Designing an antibody Fv against a DUF1244 protein

One lysine stands out on our target, a DUF1244 domain-containing protein from Erythrobacteraceae: it projects from a helix to meet aspartates from both the heavy chain (HC) and the light chain (LC) of our antibody Fv. All structures and binding effects here come from a model, and experiments might tell a different story.

Target: MTTNAPDALDQLDDAVAAEAFRRLVRHLRHRHDAQNIELMGLAGFCRNCLADWIRDAGFEGDKLAARELIHGMPMDEWKSTRQAPATEEQLARMEASIAKNRVE

Starting design: VH: QVQLQQSGPRLVRPSQTLSLTCAISGDSLSYSLSGVSWIRQSPSRGLEWLGRTYYSKRWKNDYAVSVKSRITVNPDTSRNQFTLQLNSVTPEDTALYYCARSNTVDGDFYLDYWGQGTLVTVSS VL: QSALTQPASVSGSPGQSITISCTGTSSDVEGLIYVSWYQQHPDKAPKVLLYDASKRASGVSSRFSGSKSGNTASLTISGLQAEDQADYHCSSDTSTDITVFGGGTKLTVL

Structure prediction before any mutation:
Amino acid sequence: MTTNAPDALDQLDDAVAAEAFRRLVRHLRHRHDAQNIELMGLAGFCRNCLADWIRDAGFEGDKLAARELIHGMPMDEWKSTRQAPATEEQLARMEASIAKNRVE
Amino acid sequence: QVQLQQSGPRLVRPSQTLSLTCAISGDSLSYSLSGVSWIRQSPSRGLEWLGRTYYSKRWKNDYAVSVKSRITVNPDTSRNQFTLQLNSVTPEDTALYYCARSNTVDGDFYLDYWGQGTLVTVSS
Amino acid sequence: QSALTQPASVSGSPGQSITISCTGTSSDVEGLIYVSWYQQHPDKAPKVLLYDASKRASGVSSRFSGSKSGNTASLTISGLQAEDQADYHCSSDTSTDITVFGGGTKLTVL
Repeated sequence: MTTNAPDALDQLDDAVAAEAFRRLVRHLRHRHDAQNIELMGLAGFCRNCLADWIRDAGFEGDKLAARELIHGMPMDEWKSTRQAPATEEQLARMEASIAKNRVE
Repeated sequence: QVQLQQSGPRLVRPSQTLSLTCAISGDSLSYSLSGVSWIRQSPSRGLEWLGRTYYSKRWKNDYAVSVKSRITVNPDTSRNQFTLQLNSVTPEDTALYYCARSNTVDGDFYLDYWGQGTLVTVSS
Repeated sequence: QSALTQPASVSGSPGQSITISCTGTSSDVEGLIYVSWYQQHPDKAPKVLLYDASKRASGVSSRFSGSKSGNTASLTISGLQAEDQADYHCSSDTSTDITVFGGGTKLTVL
């Protein structure tokens, strides 16, 4: 049995973590004024990243199903009703921010 | 200015492994959600995407069904390079091979910079 | 046989507008998840024009525009010029995390 537990987050009960995650997802749906491009520029991840993360964790749906789950609607509907065109400044900020995600 | 420079042999014999290298300058390789795709082109098949490798928490690969059993794409981040290996080649693998940077703004990929192309002939 | 269908050729005169279609023909490309368009001149590597169906890549003229509806994406070139004579390729992601290309369209400017 390994004794690697210095991070208290690893000890958080799974049911508690799952409920908090669902709350985060619903909050991000509500805050659709925060565009995916802006989240990428600020923090190096967005709603599409959360969809990728649930697939990495074992969600068995395909890419579109995962994105629909996270966004609460089909991606074509989200893009047509919630998403504004990215500006060149937003794209540059996202590119710089993604570079900070690099691991050594 | 991002540039992709390809290298590798132009002639490969049937049943051997085709190996090509794509070197990137003007950018680093280890961007999250960035990576490299390999694409080939022939008169009979047009452009055919072969596969990619990209970084998301770890290096991941996606491969076209037609070559999945024979292909490997690997990063070499210490050299800013990506390699393609295609095993057990036949003359049907004769094509102009490109590498291209796979980049994204929303977690989906497009090919924003392409290498110059390497014509590979598979022949006895 | 490509999972994306493009016309083999189109033609137009200088100053006119032309449209090139790209249609998904299998369940793997239903809905055209992330459409990109590439221009390729003879003996040159392809160059990205559009991504996500309608967004122009850096440095691409506003004469190039795109749209998507259902299973069909369109590239429109307005104010056609001689240098637009080239091959045009569409691509899309599939639901199984791979990318496919259309068969390509040769544009002739007459």

Numbering runs sequentially along each chain, not by an antibody scheme, and antibody residues carry the label HC or LC. Our lysine is target K63. Each mutant is made from and compared with the working design, the best so far.

What happens with LC I33E, which puts a charge in CDR-L1?

Prediction: essentially no change. The isoleucine rests against target L64, whereas the glutamate finds no lasting partner. Elsewhere, the LC T94 backbone gains a hydrogen bond to target K63, and LC K68 loses its salt bridge to target D76. These changes may offset each other. We keep the starting design.

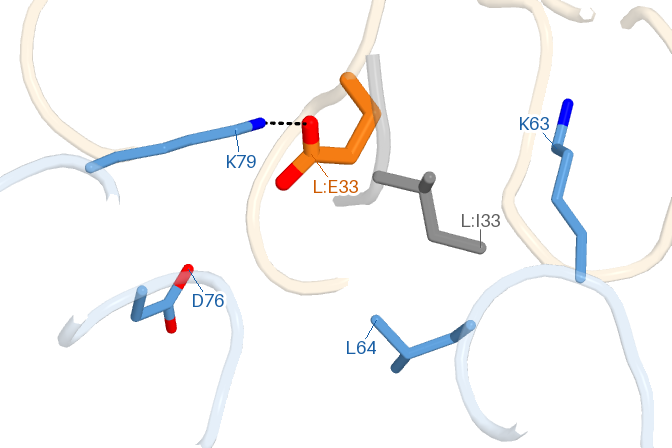
LC I33E near target K63, L64, D76 and K79, with the old side chain gray, the new one orange and target residues blue. Throughout, dashed lines are the polar contacts of just the one model drawn; the text counts only contacts that most of the models share.

How does the double substitution HC R101H/LC D52T fare?

Prediction: the effect is negative. HC R101, in CDR-H3, has no stable contact with the target, while LC D52, in CDR-L2, forms a salt bridge with target K79. The model cannot place the mutant reliably. Losing that charge pair is a plausible cause, but we cannot separate the two substitutions.

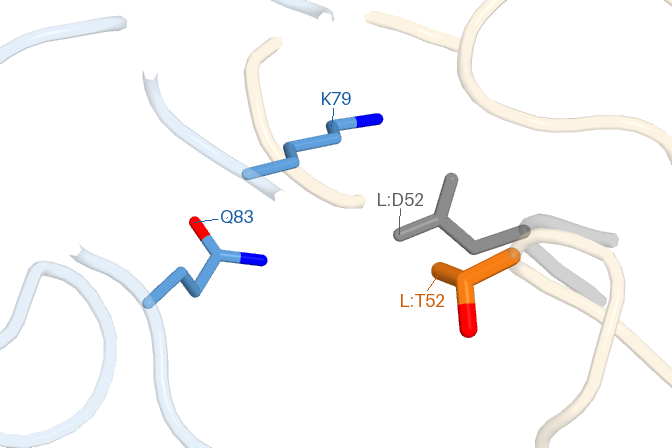
LC D52T, laid onto the working design's pose, with target K79 and Q83.

Does an extra methyl group in CDR-L3, from LC S95T, matter?

Prediction: the mutant is about as likely to bind as before. Serine and threonine both lie against target D62, so the methyl seems to be tolerated without adding anything. Serine stays.

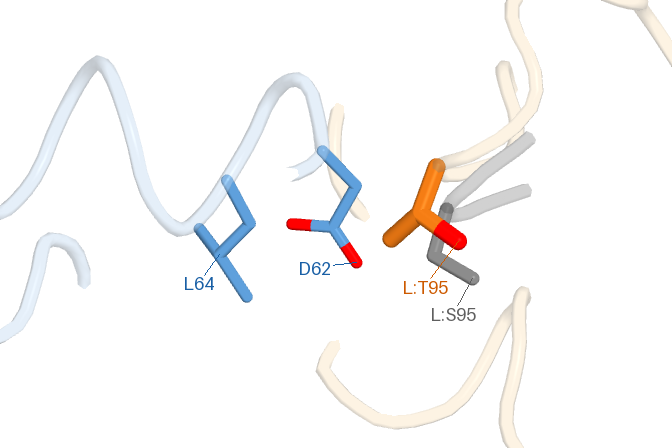
LC S95T beside target D62 and L64.

What about an acid in CDR-H3, with HC N103E?

Prediction: a neutral effect. The asparagine only grazes target E95, and the glutamate makes no persistent contact. Like charges may keep apart here, with little to lose by doing so. The working design is unchanged.

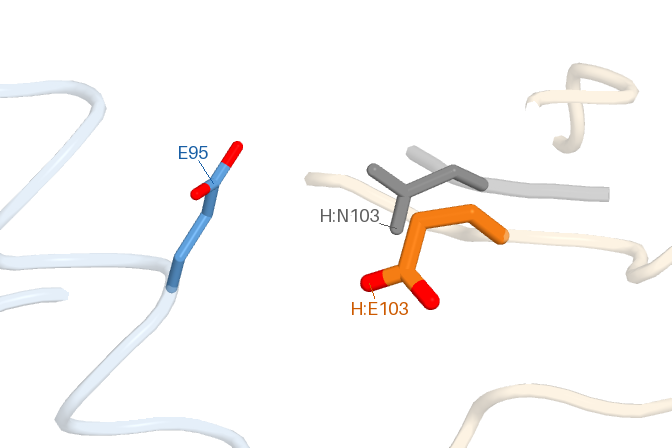
HC N103E beside target E95.

Can one ring replace another in CDR-H2, as in HC Y55H?

Prediction: this mutant is less likely to bind. The tyrosine sits against target V103, and with histidine the model finds no dependable binding arrangement. Perhaps the smaller, more polar ring covers the valine less well. We retain tyrosine.

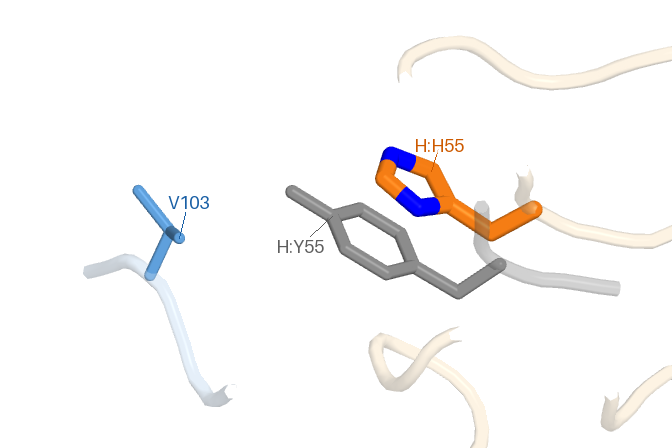
HC Y55H next to target V103.

Suppose we trim CDR-L1 with LC I33A?

Prediction: little difference. Alanine gives up the contact with target L64, as glutamate did, which suggests that the isoleucine contributes little there. We continue with the starting design.

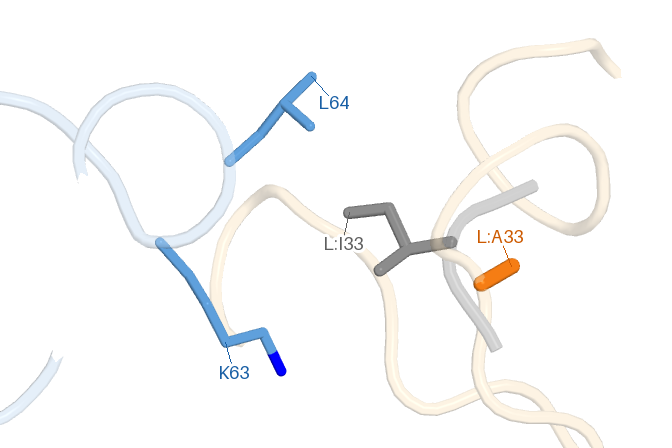
LC I33A near target K63 and L64.

What would you expect from HC D108T in CDR-H3?

Prediction: binding becomes less likely. The aspartate forms salt bridges with target K63 and R67, while the threonine mutant has no convincing placement. A neutral hydroxyl is probably a poor substitute for a carboxylate between these positive charges, and we set the mutant aside.

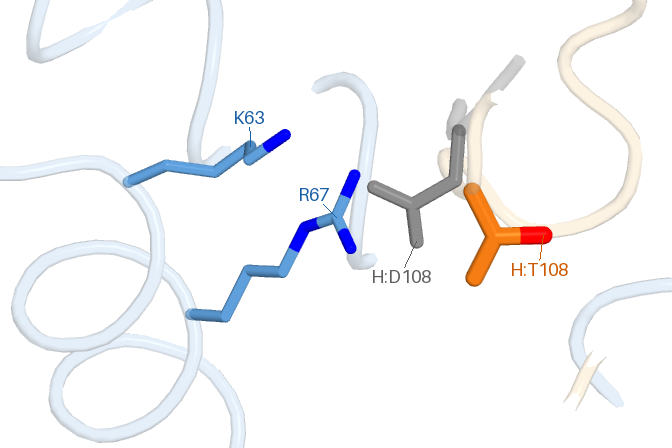
HC D108T with target K63 and R67.

And if both chains change, with HC N103K/LC I33Y?

Prediction: the effect is positive. Where asparagine only brushed target E95, lysine forms a salt bridge. The tyrosine keeps isoleucine's contact with target L64, also lies against target K63, and hydrogen-bonds to target R67. The antibody shifts, gaining the hydrogen bond from the LC T94 backbone to target K63 and losing the bridge from LC K68 to target D76. Charge pairing, the larger ring or both could be responsible. This mutant becomes the working design.

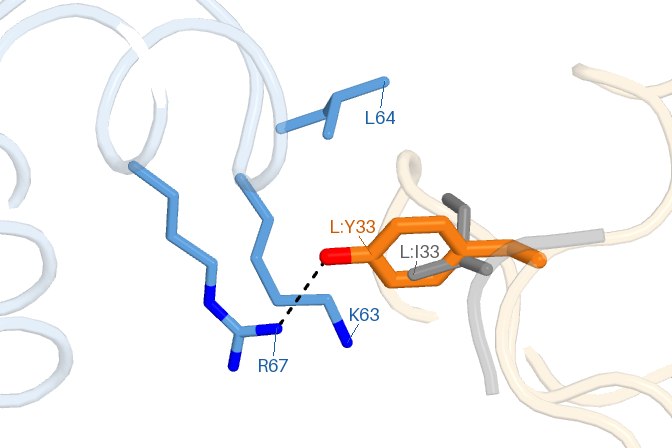
LC I33Y with target K63, L64 and R67.

How does CDR-H3 respond when HC D106Y trades an acid for a ring?

Prediction: by the model, the mutant is more likely to bind. In the working design, the aspartate hydrogen-bonds to target N48 and, through its backbone, to target R67. Tyrosine holds both through its backbone, packs against target N36, I37 and N48, and hydrogen-bonds to the backbone of target I37. This added coverage appears to outweigh the loss of packing between LC Y33 and target K63. We carry HC D106Y forward.

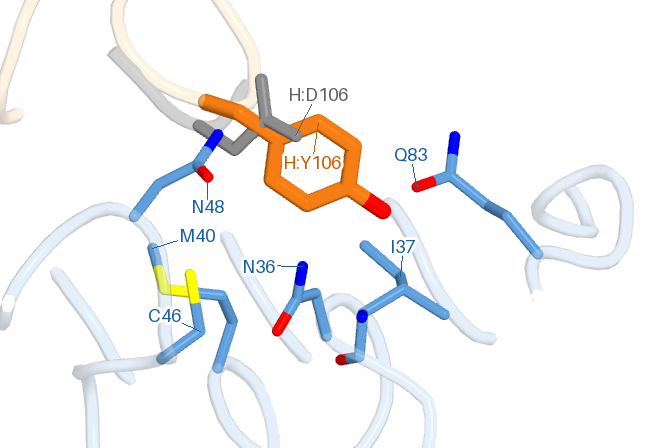
HC D106Y among target N36, I37, M40, C46, N48 and Q83.

What does a small polar side chain do, in HC D108S?

Prediction: a strongly negative effect. Serine cannot reproduce aspartate's salt bridges to target K63 and R67, and the modelled complex becomes uncertain. As with threonine, the missing charge is the likely cause. Aspartate stays.

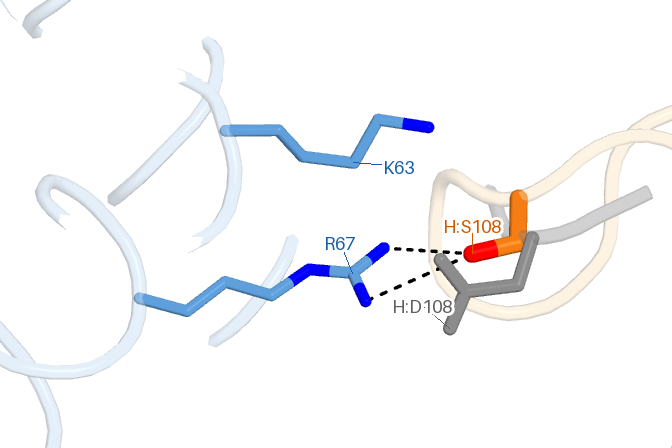
HC D108S with target K63 and R67.

And a longer polar one, in HC D108Q?

Prediction: the mutant is far less likely to bind. Glutamine also gives up those salt bridges, and no reliable arrangement emerges. Small, branched and long neutral side chains all fall short, pointing to charge as the need here. Again we keep aspartate.

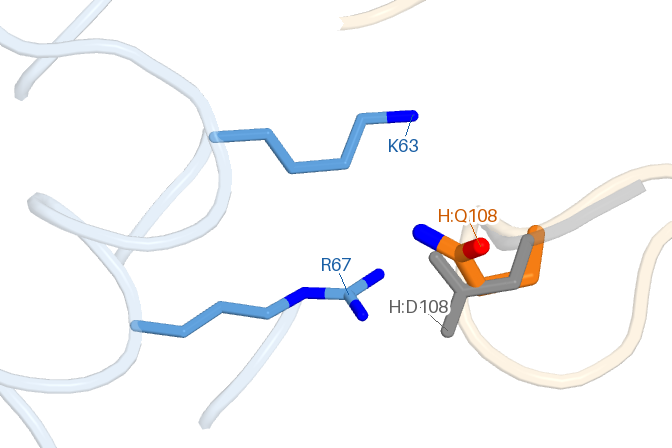
HC D108Q with target K63 and R67.

Where does HC Y106Q, an amide in place of the ring, leave us?

Prediction: the effect on binding is negative. Glutamine preserves the backbone hydrogen bonds to target N48 and R67, but loses tyrosine's packing and its bond to the target I37 backbone. With both aspartate and glutamine ranking below it, tyrosine's broad ring and hydroxyl seem to matter, and it stays.

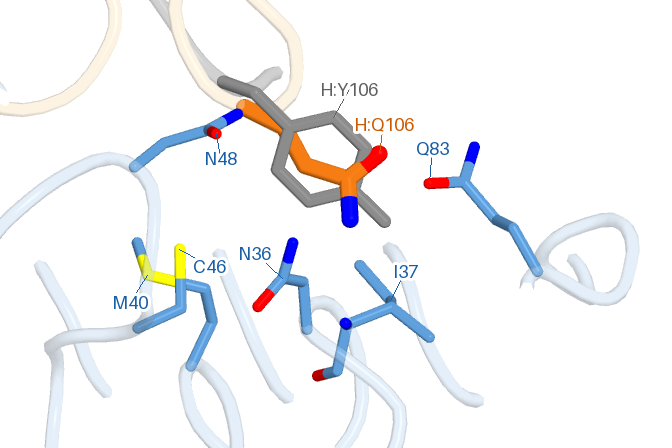
HC Y106Q among target N36, I37, M40, C46, N48 and Q83.

What if we trade an acid for a ring in CDR-L3, with LC D93F?

Prediction: binding is much less likely. The aspartate pairs with target K63, and with phenylalanine the model cannot settle on a complex. Lost charge, added bulk or both may explain this. We leave the substitution behind.

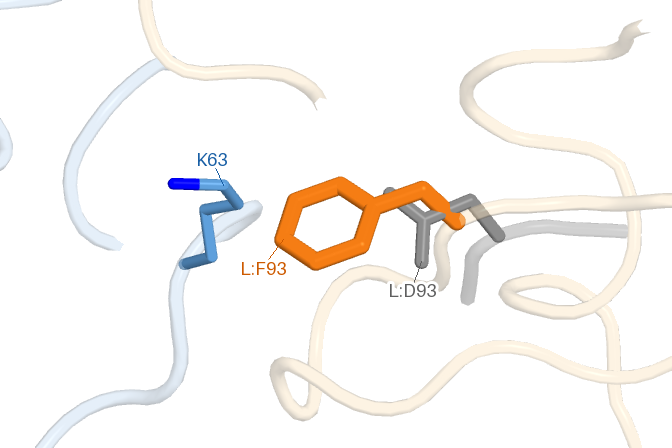
LC D93F beside target K63.

Does a larger hydrophobic residue in CDR-H3, from HC V105L, make a difference?

Prediction: no appreciable change. Leucine nestles against target L91 and M94 just as valine does, so this nonpolar patch appears to accept either. The working design keeps valine.

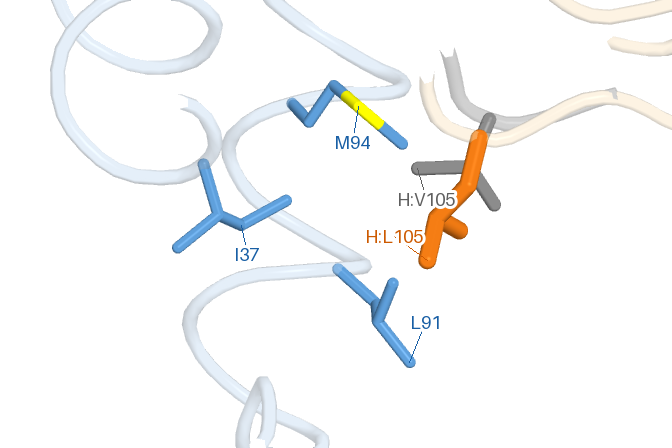
HC V105L near target I37, L91 and M94.

What follows from HC K57F, which replaces a charge in CDR-H2 with a ring?

Prediction: a large positive effect. Lysine scarcely reaches target W53, whereas phenylalanine packs against target F45, C49 and W53. That aromatic, nonpolar surface probably suits a ring much better than a charged amine. Meanwhile HC R58 gains a salt bridge to target D56, and HC Y106 stops packing against target N48. We adopt the substitution.

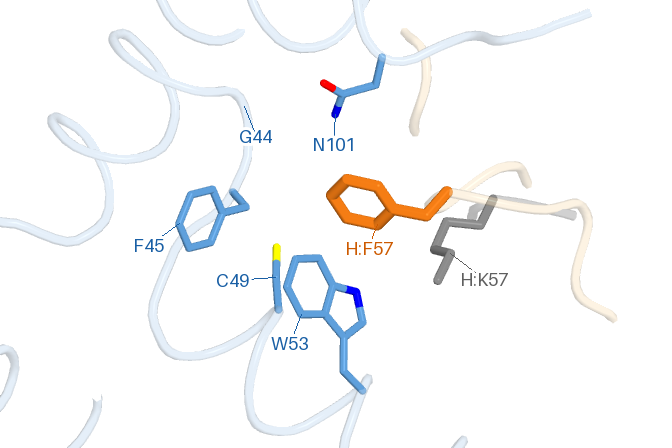
HC K57F among target G44, F45, C49, W53 and N101.

The best design of the series carries HC K57F/HC N103K/HC D106Y/LC I33Y. By the model, it is far more likely to bind than the start, and its interface is predicted with confidence.

Final design: VH: QVQLQQSGPRLVRPSQTLSLTCAISGDSLSYSLSGVSWIRQSPSRGLEWLGRTYYSFRWKNDYAVSVKSRITVNPDTSRNQFTLQLNSVTPEDTALYYCARSKTVYGDFYLDYWGQGTLVTVSS VL: QSALTQPASVSGSPGQSITISCTGTSSDVEGLYYVSWYQQHPDKAPKVLLYDASKRASGVSSRFSGSKSGNTASLTISGLQAEDQADYHCSSDTSTDITVFGGGTKLTVL

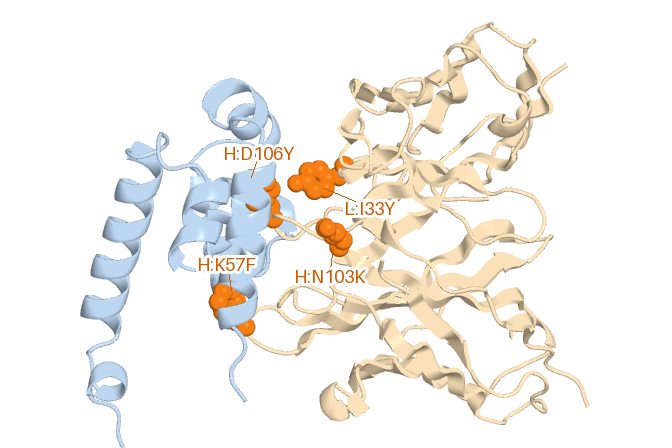
The whole final complex, with the target pale blue, the binder pale orange and side chains that differ from the start as orange spheres.

So what does this target want from a binder? The predictions favor acids facing its basic residues: HC D108 between target K63 and R67, and LC D93 at target K63. They favor aromatic side chains at HC F57, against target F45, C49 and W53, at HC Y106, against target N36 and I37, and at HC Y55, beside target R102 and V103. They also favor HC K103 opposite target E95 together with LC Y33 at target L64 and R67, although these are supported only as a pair. At HC position 105, either valine or leucine can cover target L91 and M94.

The predictions argue against neutral replacements for HC D108, phenylalanine for LC D93, histidine for HC Y55, and the HC R101H/LC D52T combination. They also disfavor lysine at HC position 57 and aspartate or glutamine at HC position 106. Trading a charge for a ring is favored where the target offers a surface to cover, and disfavored where it breaks the pairing with target K63.